Antibody mutants against a bacterial phenolic acid decarboxylase

Our target is a bacterial phenolic acid decarboxylase: MKMDCRTLADFLGMHFIYTYDNGWEYELYVKNSHTIDYRIHGGMVAGRWVKNQEVDLVQLIEGVFKITWTEPTGTDVALDFMPCEKRVHGMIFFPKLGT

Our starting antibody Fv, with VH and VL each numbered sequentially, is: VH: EVQLVQSGAEVKKPGESLKISCKGSGYTFTDYWIGWVRQMPGKGLEWMGIIFPDDSDTRYSPSFQGQVTISADKSISTAYLQWSSLKASDTAMYYCARLQHDFGLGEFFAYWGQGTLVTVSS VL: QSVLTQPPSVSGAPGQRVTISCTGSSSNSGISNNYHWYQQLPGTAPKLLIYGVSRRASGVPDRFSGSKSGTSASLAITGLQSEDEADYYCQSDDYSRSGLVFGGGTKLTVL

Predicted starting complex, target first:
């Protein structure tokens, strides 16, 4: 198993491809300590990068990282990454929408 | 606050061209996809295509590829749906709508224009 | 091709509870777990009613609720009122190719 997955320095620059609970495949690129790029691989907007999404990134313990951000729509996303174990967990909090 | 205001009803003959409009306000127009949805008389809703106004990235439903042209003029916050040669079967209500696509929520239309009735008859 | 099936019509008396089903076909692959509902009052544009299966849009009273089980979603309306008479459309996404899928719509009649 790759041992370059324990520190923040190891985490920066990683690409993750993850199938979320809704069956959608997401790709997330840890661009730097404050920024991600991501895209989905299906649906009407498939393949288009959301670039330069500002995030809060925290190493919780060795090999475990939390990324949180708010979408322009007000949706809050919190993802926990365990790269050595090839695992991602997340919570998403949606705002009220519409008229 | 978010509003999509469409151009008025059209009565046309087969073979004529037509361009209808959808003006967005109350939000940053270039940050959101605008979609077009057809509703034939007495029928349900069908998505036609979407456009991202900032760079004109345009995606069509397979059923409408090559049938219509979707465009936008971001300087006036307006999206367009256009036919080069109308058919009687194009008679329908056409809605523009702002697409929502959040991480984890999927794709759906959160805000809708009032609709533009297009009638094509000889 | 992905298809969402709704009953063509449902009816109820004022004060009653009605449900509207939205079912993916057995040939659906790639239909997501996300279901959304639109209300279209007579002569008006559709408006978002429920998104993300169960979340009410702004201004929607809590007598409207959404749920799902597997590839089937349901809209429930309790305390039925005459103003609820409308067409209701479910919608999901087809991740595999076509993107967005509307159900055929359900006409709700208040007796």
């Amino acid at each position: 198993m790759k041992m370059d997955c324990r520190t923040l320095a190891d985490f920066l620059g990683m690409h993750f491809i993850y199938t979320y609970d809704n069956g959608w495949e997401y790709e997330l690129y840890v661009k730097n300590s404050h920024t991600i790029d991501y895209r989905i691989h299906g649906g009407m907007v498939a393949g288009r990068w959301v670039k330069n999404q500002e995030v809060d990134l925290v190493q919780l313990i060795e090999g475990v990282f939390k990324i949180t951000w708010t979408e322009p729509t007000g949706t809050d996303v919190a993802l926990d990454f365990m790269p050595c174990e090839k695992r991602v967990h997340g919570m998403i909090f949606f705002p009220k929408l519409g008229t | 606050e978010v509003q999509l205001v469409q151009s008025g009803a059209e009565v046309k003959k087969p073979g004529e061209s037509l361009k209808i409009s959808c003006k967005g306000s109350g939000y940053t127009f270039t940050d959101y996809w605008i979609g077009w949805v057809r509703q034939m008389p007495g029928k349900g809703l069908e998505w036609m295509g979407i456009i991202f106004p900032d760079d004109s990235d345009t995606r069509y439903s397979p059923s409408f590829q090559g049938q219509v042209t979707i465009s936008a003029d971001k300087s006036i916050s307006t999206a367009y749906l256009q036919w080069s040669s109308l058919k009687a079967s194009d008679t329908a209500m056409y809605y523009c709508a702002r697409l929502q696509h959040d991480f984890g929520l999927g794709e759906f239309f959160a805000y809708w224009g009032q609709g533009t009735l297009v009638t094509v008859s000889s | 091709q992905s298809v969402l099936t709704q009953p063509p019509s449902v009816s109820g008396a004022p004060g009653q509870r009605v449900t509207i089903s939205c079912t993916g076909s057995s040939s659906n692959s790639g239909i997501s777990n996300n279901y959304h509902w639109y209300q279209q009052l007579p002569g008006t544009a559709p408006k978002l009613l429920i998104y993300g299966v169960s979340r009410r849009a702004s201004g929607v009273p809590d007598r409207f609720s959404g749920s799902k089980s597997g590839t089937s979603a349901s809209l429930a309306i309790t305390g039925l009122q005459s103003e609820d008479e409308a067409d209701y459309y479910c919608q999901s996404d087809d991740y595999s190719r076509s993107g967005l899928v509307f159900g055929g719509g359900t006409k709700l009649t208040v007796l």

Every structure and binding outcome here is a computed prediction, not a measurement.

If we make VH R59L, the starting design is predicted to remain the better binder. This CDR-H2 arginine hydrogen-bonds to the backbone of target M44 and A46. Leucine rests against M44, but its side chain cannot make those bonds, which probably explains the loss.

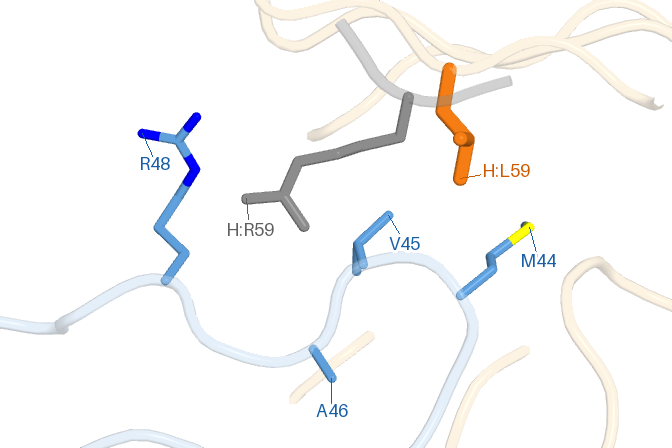
VH R59L beside target M44 and A46, with the old side chain gray, the new one orange and the target blue. The close-ups each come from a single predicted structure, whose polar contacts are dashed; a bond that most other predictions lack is treated as absent in the text.

Given VH Y111R + VL Y95F, predicted binding stays about level. In CDR-H3, arginine only grazes target G98, where tyrosine lay against it. In CDR-L3, phenylalanine keeps target W24 but loses H41, G42 and a hydrogen bond to the E25 backbone. We keep neither mutation.

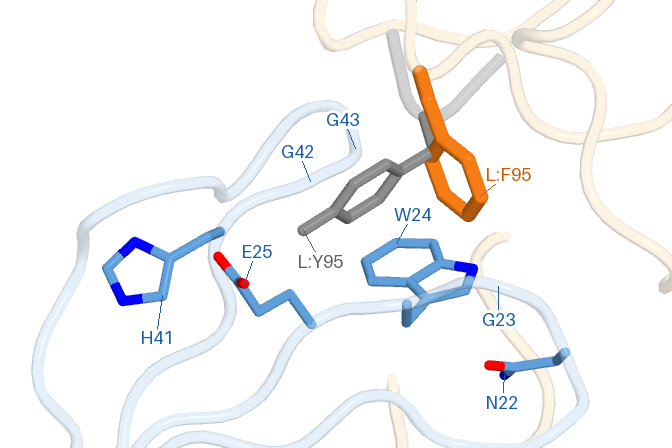
VL Y95F with target W24, E25 and H41.

Introducing VH Q100F raises predicted affinity. The CDR-H3 glutamine touches target T73 and L97; phenylalanine keeps both and adds P95. An aromatic ring plausibly suits this largely nonpolar patch better than an amide does. This mutant becomes the running best.

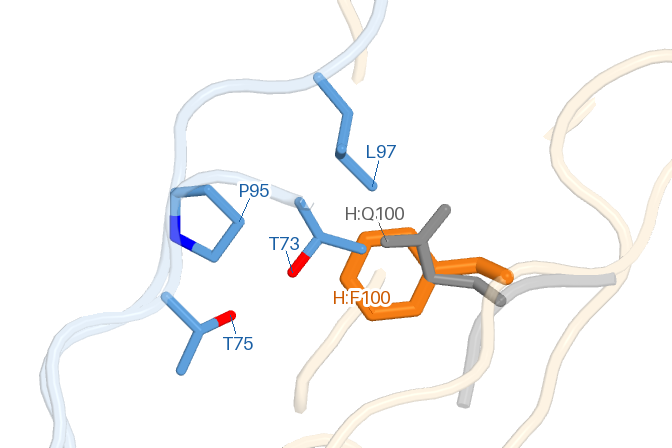
VH Q100F with target T73, P95 and L97.

The mutant VL S58P roughly matches the running best in modelled affinity. The CDR-L2 serine shares a main-chain hydrogen bond with target L97. Proline, which has no backbone NH, loses it but leans on L97 and G98, perhaps an even trade. Serine stays.

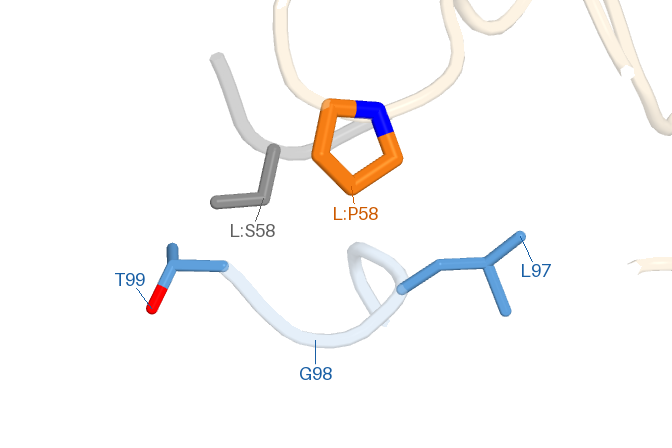
VL S58P with target L97, G98 and T99.

Now take VH I50V: predicted binding goes down. Both side chains touch target M44 from CDR-H2, but valine is a carbon shorter and may fit less snugly. VH R59 also loses its hydrogen bond to that methionine's backbone.

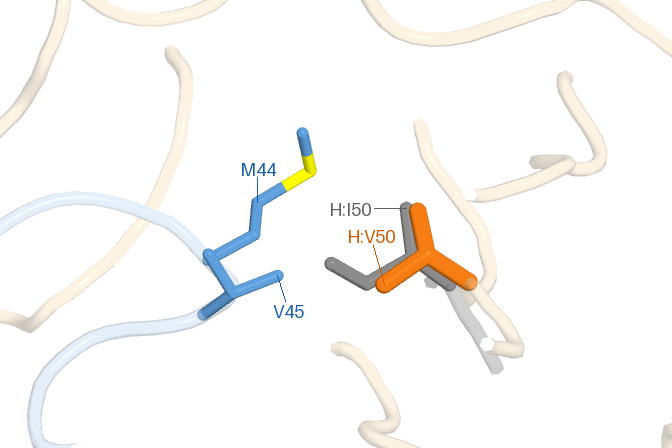
VH I50V with target M44 and V45.

If the binder takes on VL Y51N, we expect its engagement to be about preserved. This framework tyrosine lies against target L97 and hydrogen-bonds to the backbone of P95 and L97, while asparagine makes no lasting contact. The contacts don't explain the tolerance, and we keep tyrosine.

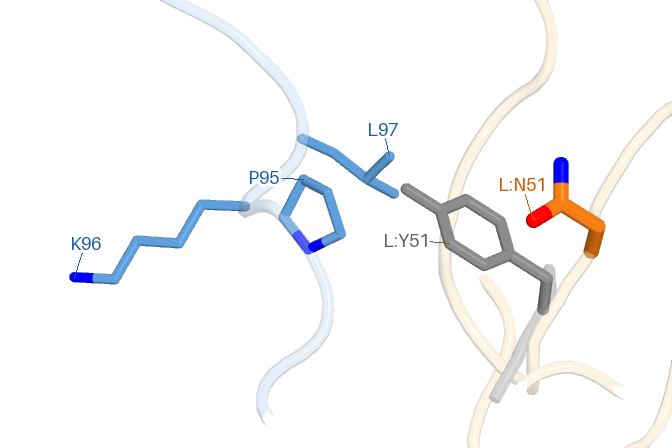
VL Y51N with target P95, K96 and L97.

If we make VH F103M, the running best is predicted to stay ahead. From CDR-H3, phenylalanine reaches a pocket lined by target Y26, Y38, W69, E71, V77, L79 and I92, all on strands. Methionine no longer touches E71, L79 or I92. A flexible chain seems to fill this mostly aromatic and aliphatic space less well than a broad ring.

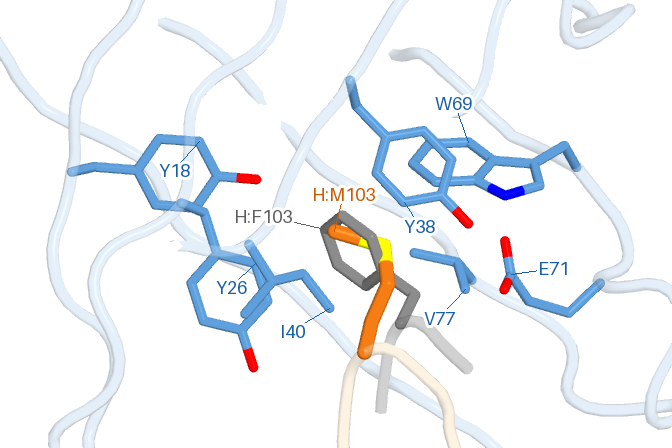
VH F103M with target Y26, Y38, W69 and V77.

Given VL Y95W, computed binding holds about steady. Tryptophan keeps tyrosine's contacts with target W24, E25, H41 and G42, and adds G23. There appears to be room for a larger ring but little reward, so tyrosine stays.

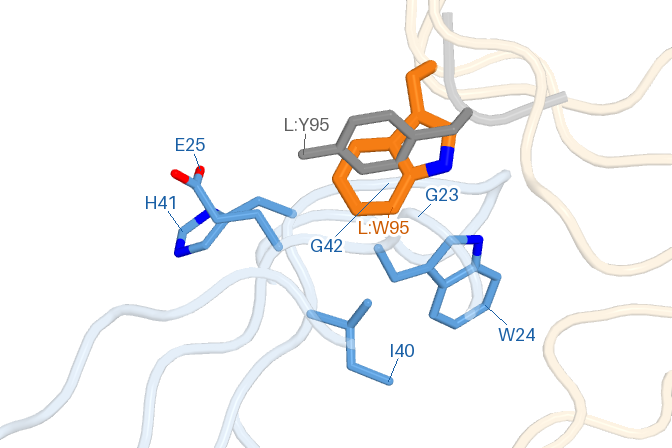
VL Y95W with target G23, W24, E25 and H41.

Introducing VH I50Y + VL L100V lowers predicted affinity sharply. The original residues, in CDR-H2 and CDR-L3, both touch target M44. The mutant cannot be placed reliably on the target, so we have no new contacts to read. Tyrosine may crowd the methionine, but we cannot separate that from the shortening of the leucine.

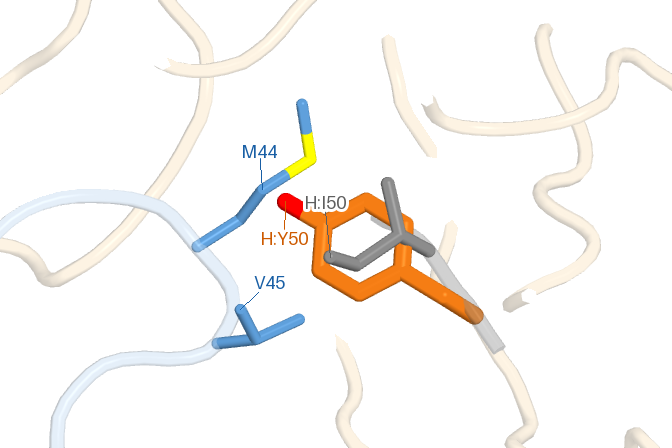
VH I50Y with target M44 and V45.

The mutant VL D93G has lower modelled affinity than the running best. The CDR-L3 aspartate sits against target W24, which glycine hardly reaches. The cost may come from that lost contact or from a floppier loop.

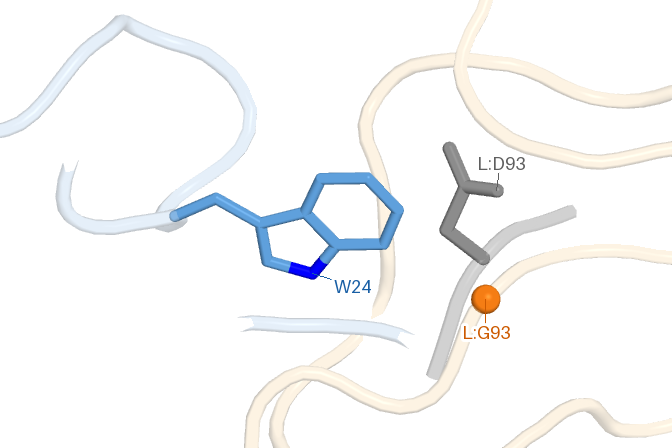
VL D93G with target W24.

Consider VH H101I + VL R55K: predicted binding falls. Isoleucine in CDR-H3 still meets target V45, and lysine in CDR-L2 still meets target F94. Nearby, VH D102 stops resting against target E71, but the contacts offer no clear cause, and we cannot blame either mutation alone.

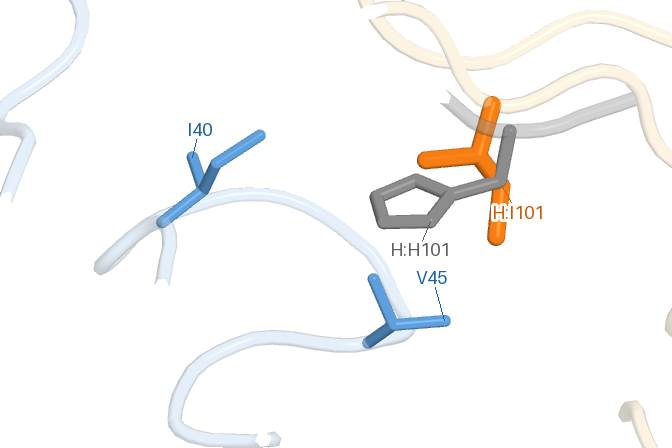
VH H101I with target I40 and V45.

If the binder takes on VH F100G + VL D93V, we expect its engagement to be badly impaired. Glycine gives up the ring's contacts with target T73, P95 and L97, while valine leaves target W24 and only brushes G43. Both probably contribute, since each position has mattered when changed alone.

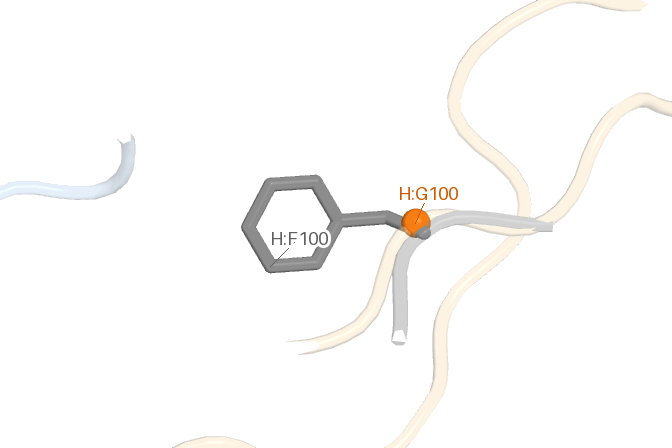
VH F100G, with the old binder laid onto the new pose.

If we make VH D57Y, the running best remains the stronger predicted binder. The CDR-H2 aspartate forms a salt bridge with target R48. Tyrosine lies against that arginine but carries no charge, and contact alone apparently cannot replace the attraction.

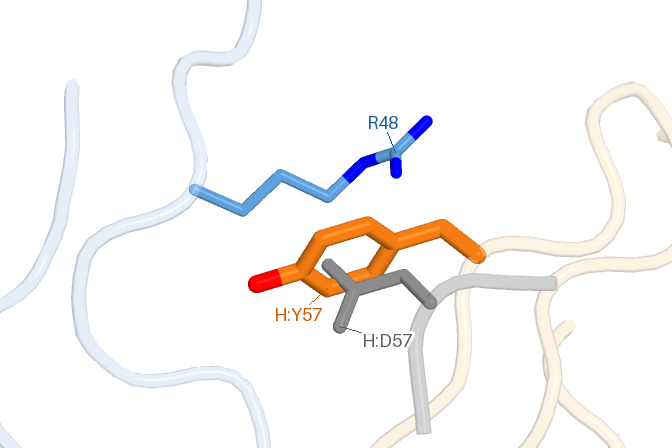
VH D57Y with target R48.

Given VL G99V, computed binding drops. This CDR-L3 glycine only skims target G43 and M44, and valine does no more than skim M44. Elsewhere, VL D93 gains a hydrogen bond to target W24 and VL Y51 loses its bond to target L97. That leaves the drop unexplained, though the loop may need glycine's flexibility.

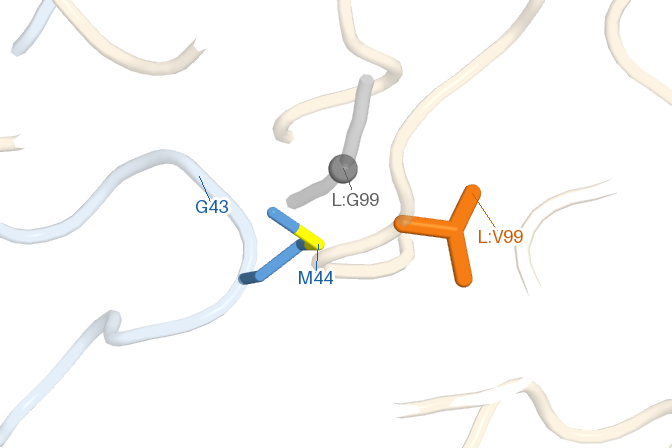
VL G99V with target G43 and M44.

Introducing VH G106L raises predicted affinity. The CDR-H3 glycine scarcely meets target W24, whereas leucine settles against target F94. Its neighbors adjust: VH F100 also reaches F94, and VH L105 moves from F94 to W24. Fuller cover of these target rings seems to outweigh losses such as the bond from VH R59 to target M44. We carry this mutation forward alongside VH Q100F.

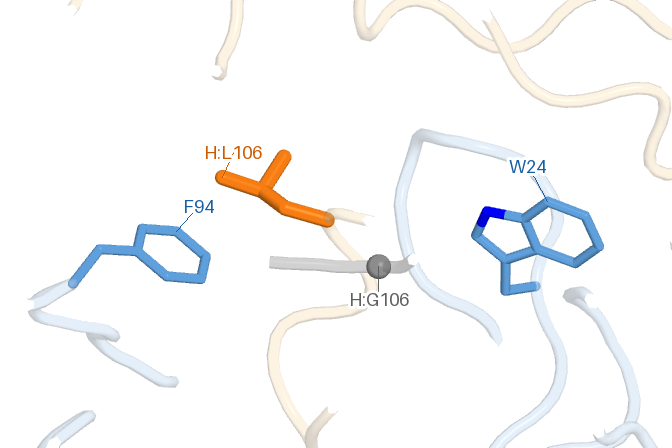
VH G106L with target W24 and F94.

The mutant VH D57E + VL S96Y has higher modelled affinity than the running best. Glutamate keeps the salt bridge to target R48, and its longer chain also lies against the arginine. In CDR-L3, serine had no stable contact, and tyrosine just brushes target N22 and G23. The glutamate offers a plausible explanation, but neither mutation is tested alone. We keep both.

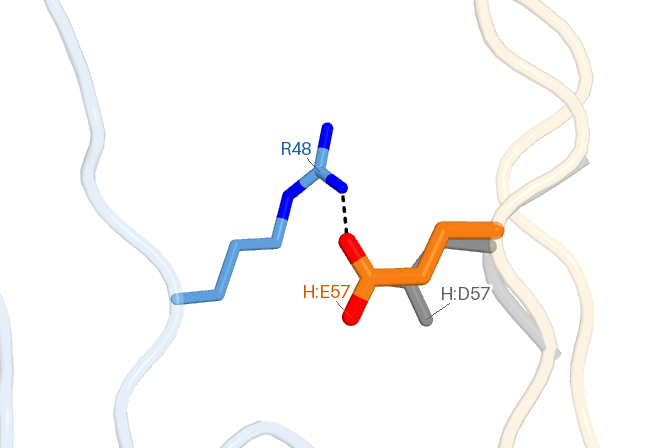
VH D57E with target R48.

Now take VH H101D + VH F103V: predicted binding goes down steeply. Aspartate still touches target V45, though it puts a charge beside a nonpolar side chain. Valine keeps the main-chain hydrogen bond to target Y26 but rests only on Y38 and I40, leaving much of the pocket unfilled. That fits what we saw with methionine, although either mutation could contribute.

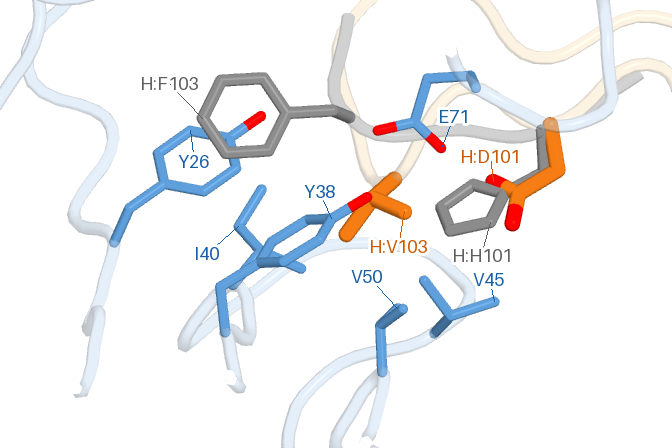
VH H101D + VH F103V with target Y26, Y38, I40 and V45, the old binder laid onto the new pose.

Our best design overall carries VH D57E + VH Q100F + VH G106L + VL S96Y, and is predicted to bind far better than the start: VH: EVQLVQSGAEVKKPGESLKISCKGSGYTFTDYWIGWVRQMPGKGLEWMGIIFPDDSETRYSPSFQGQVTISADKSISTAYLQWSSLKASDTAMYYCARLFHDFGLLEFFAYWGQGTLVTVSS VL: QSVLTQPPSVSGAPGQRVTISCTGSSSNSGISNNYHWYQQLPGTAPKLLIYGVSRRASGVPDRFSGSKSGTSASLAITGLQSEDEADYYCQSDDYYRSGLVFGGGTKLTVL

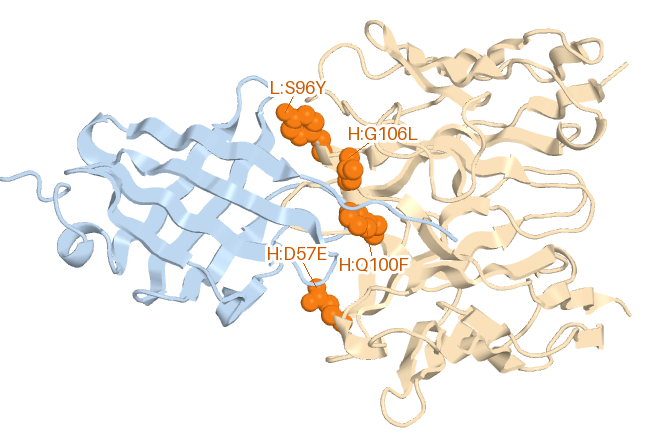
The whole final complex, with the target pale blue, the binder pale orange and the side chains that differ from the start as orange spheres.

So what does this target want? The predictions favor a CDR-H3 rich in large nonpolar side chains: phenylalanine at VH 103 for the pocket on the target's strands, phenylalanine at VH 100 against target P95 and L97, and leucine at VH 106 against target F94. In CDR-H2, they favor an acid at VH 57 facing target R48, arginine at VH 59 to bond with the target's backbone, and isoleucine at VH 50 beside target M44.

They are more forgiving at VL 51, 58 and 95, where the replacements we tried make little difference. They argue against removing the CDR-H3 rings at VH 100 and 103, giving up the charged side chains at VH 57 and 59, resizing the residues around target M44, stripping the side chain from VL 93, or putting valine in place of the glycine at VL 99.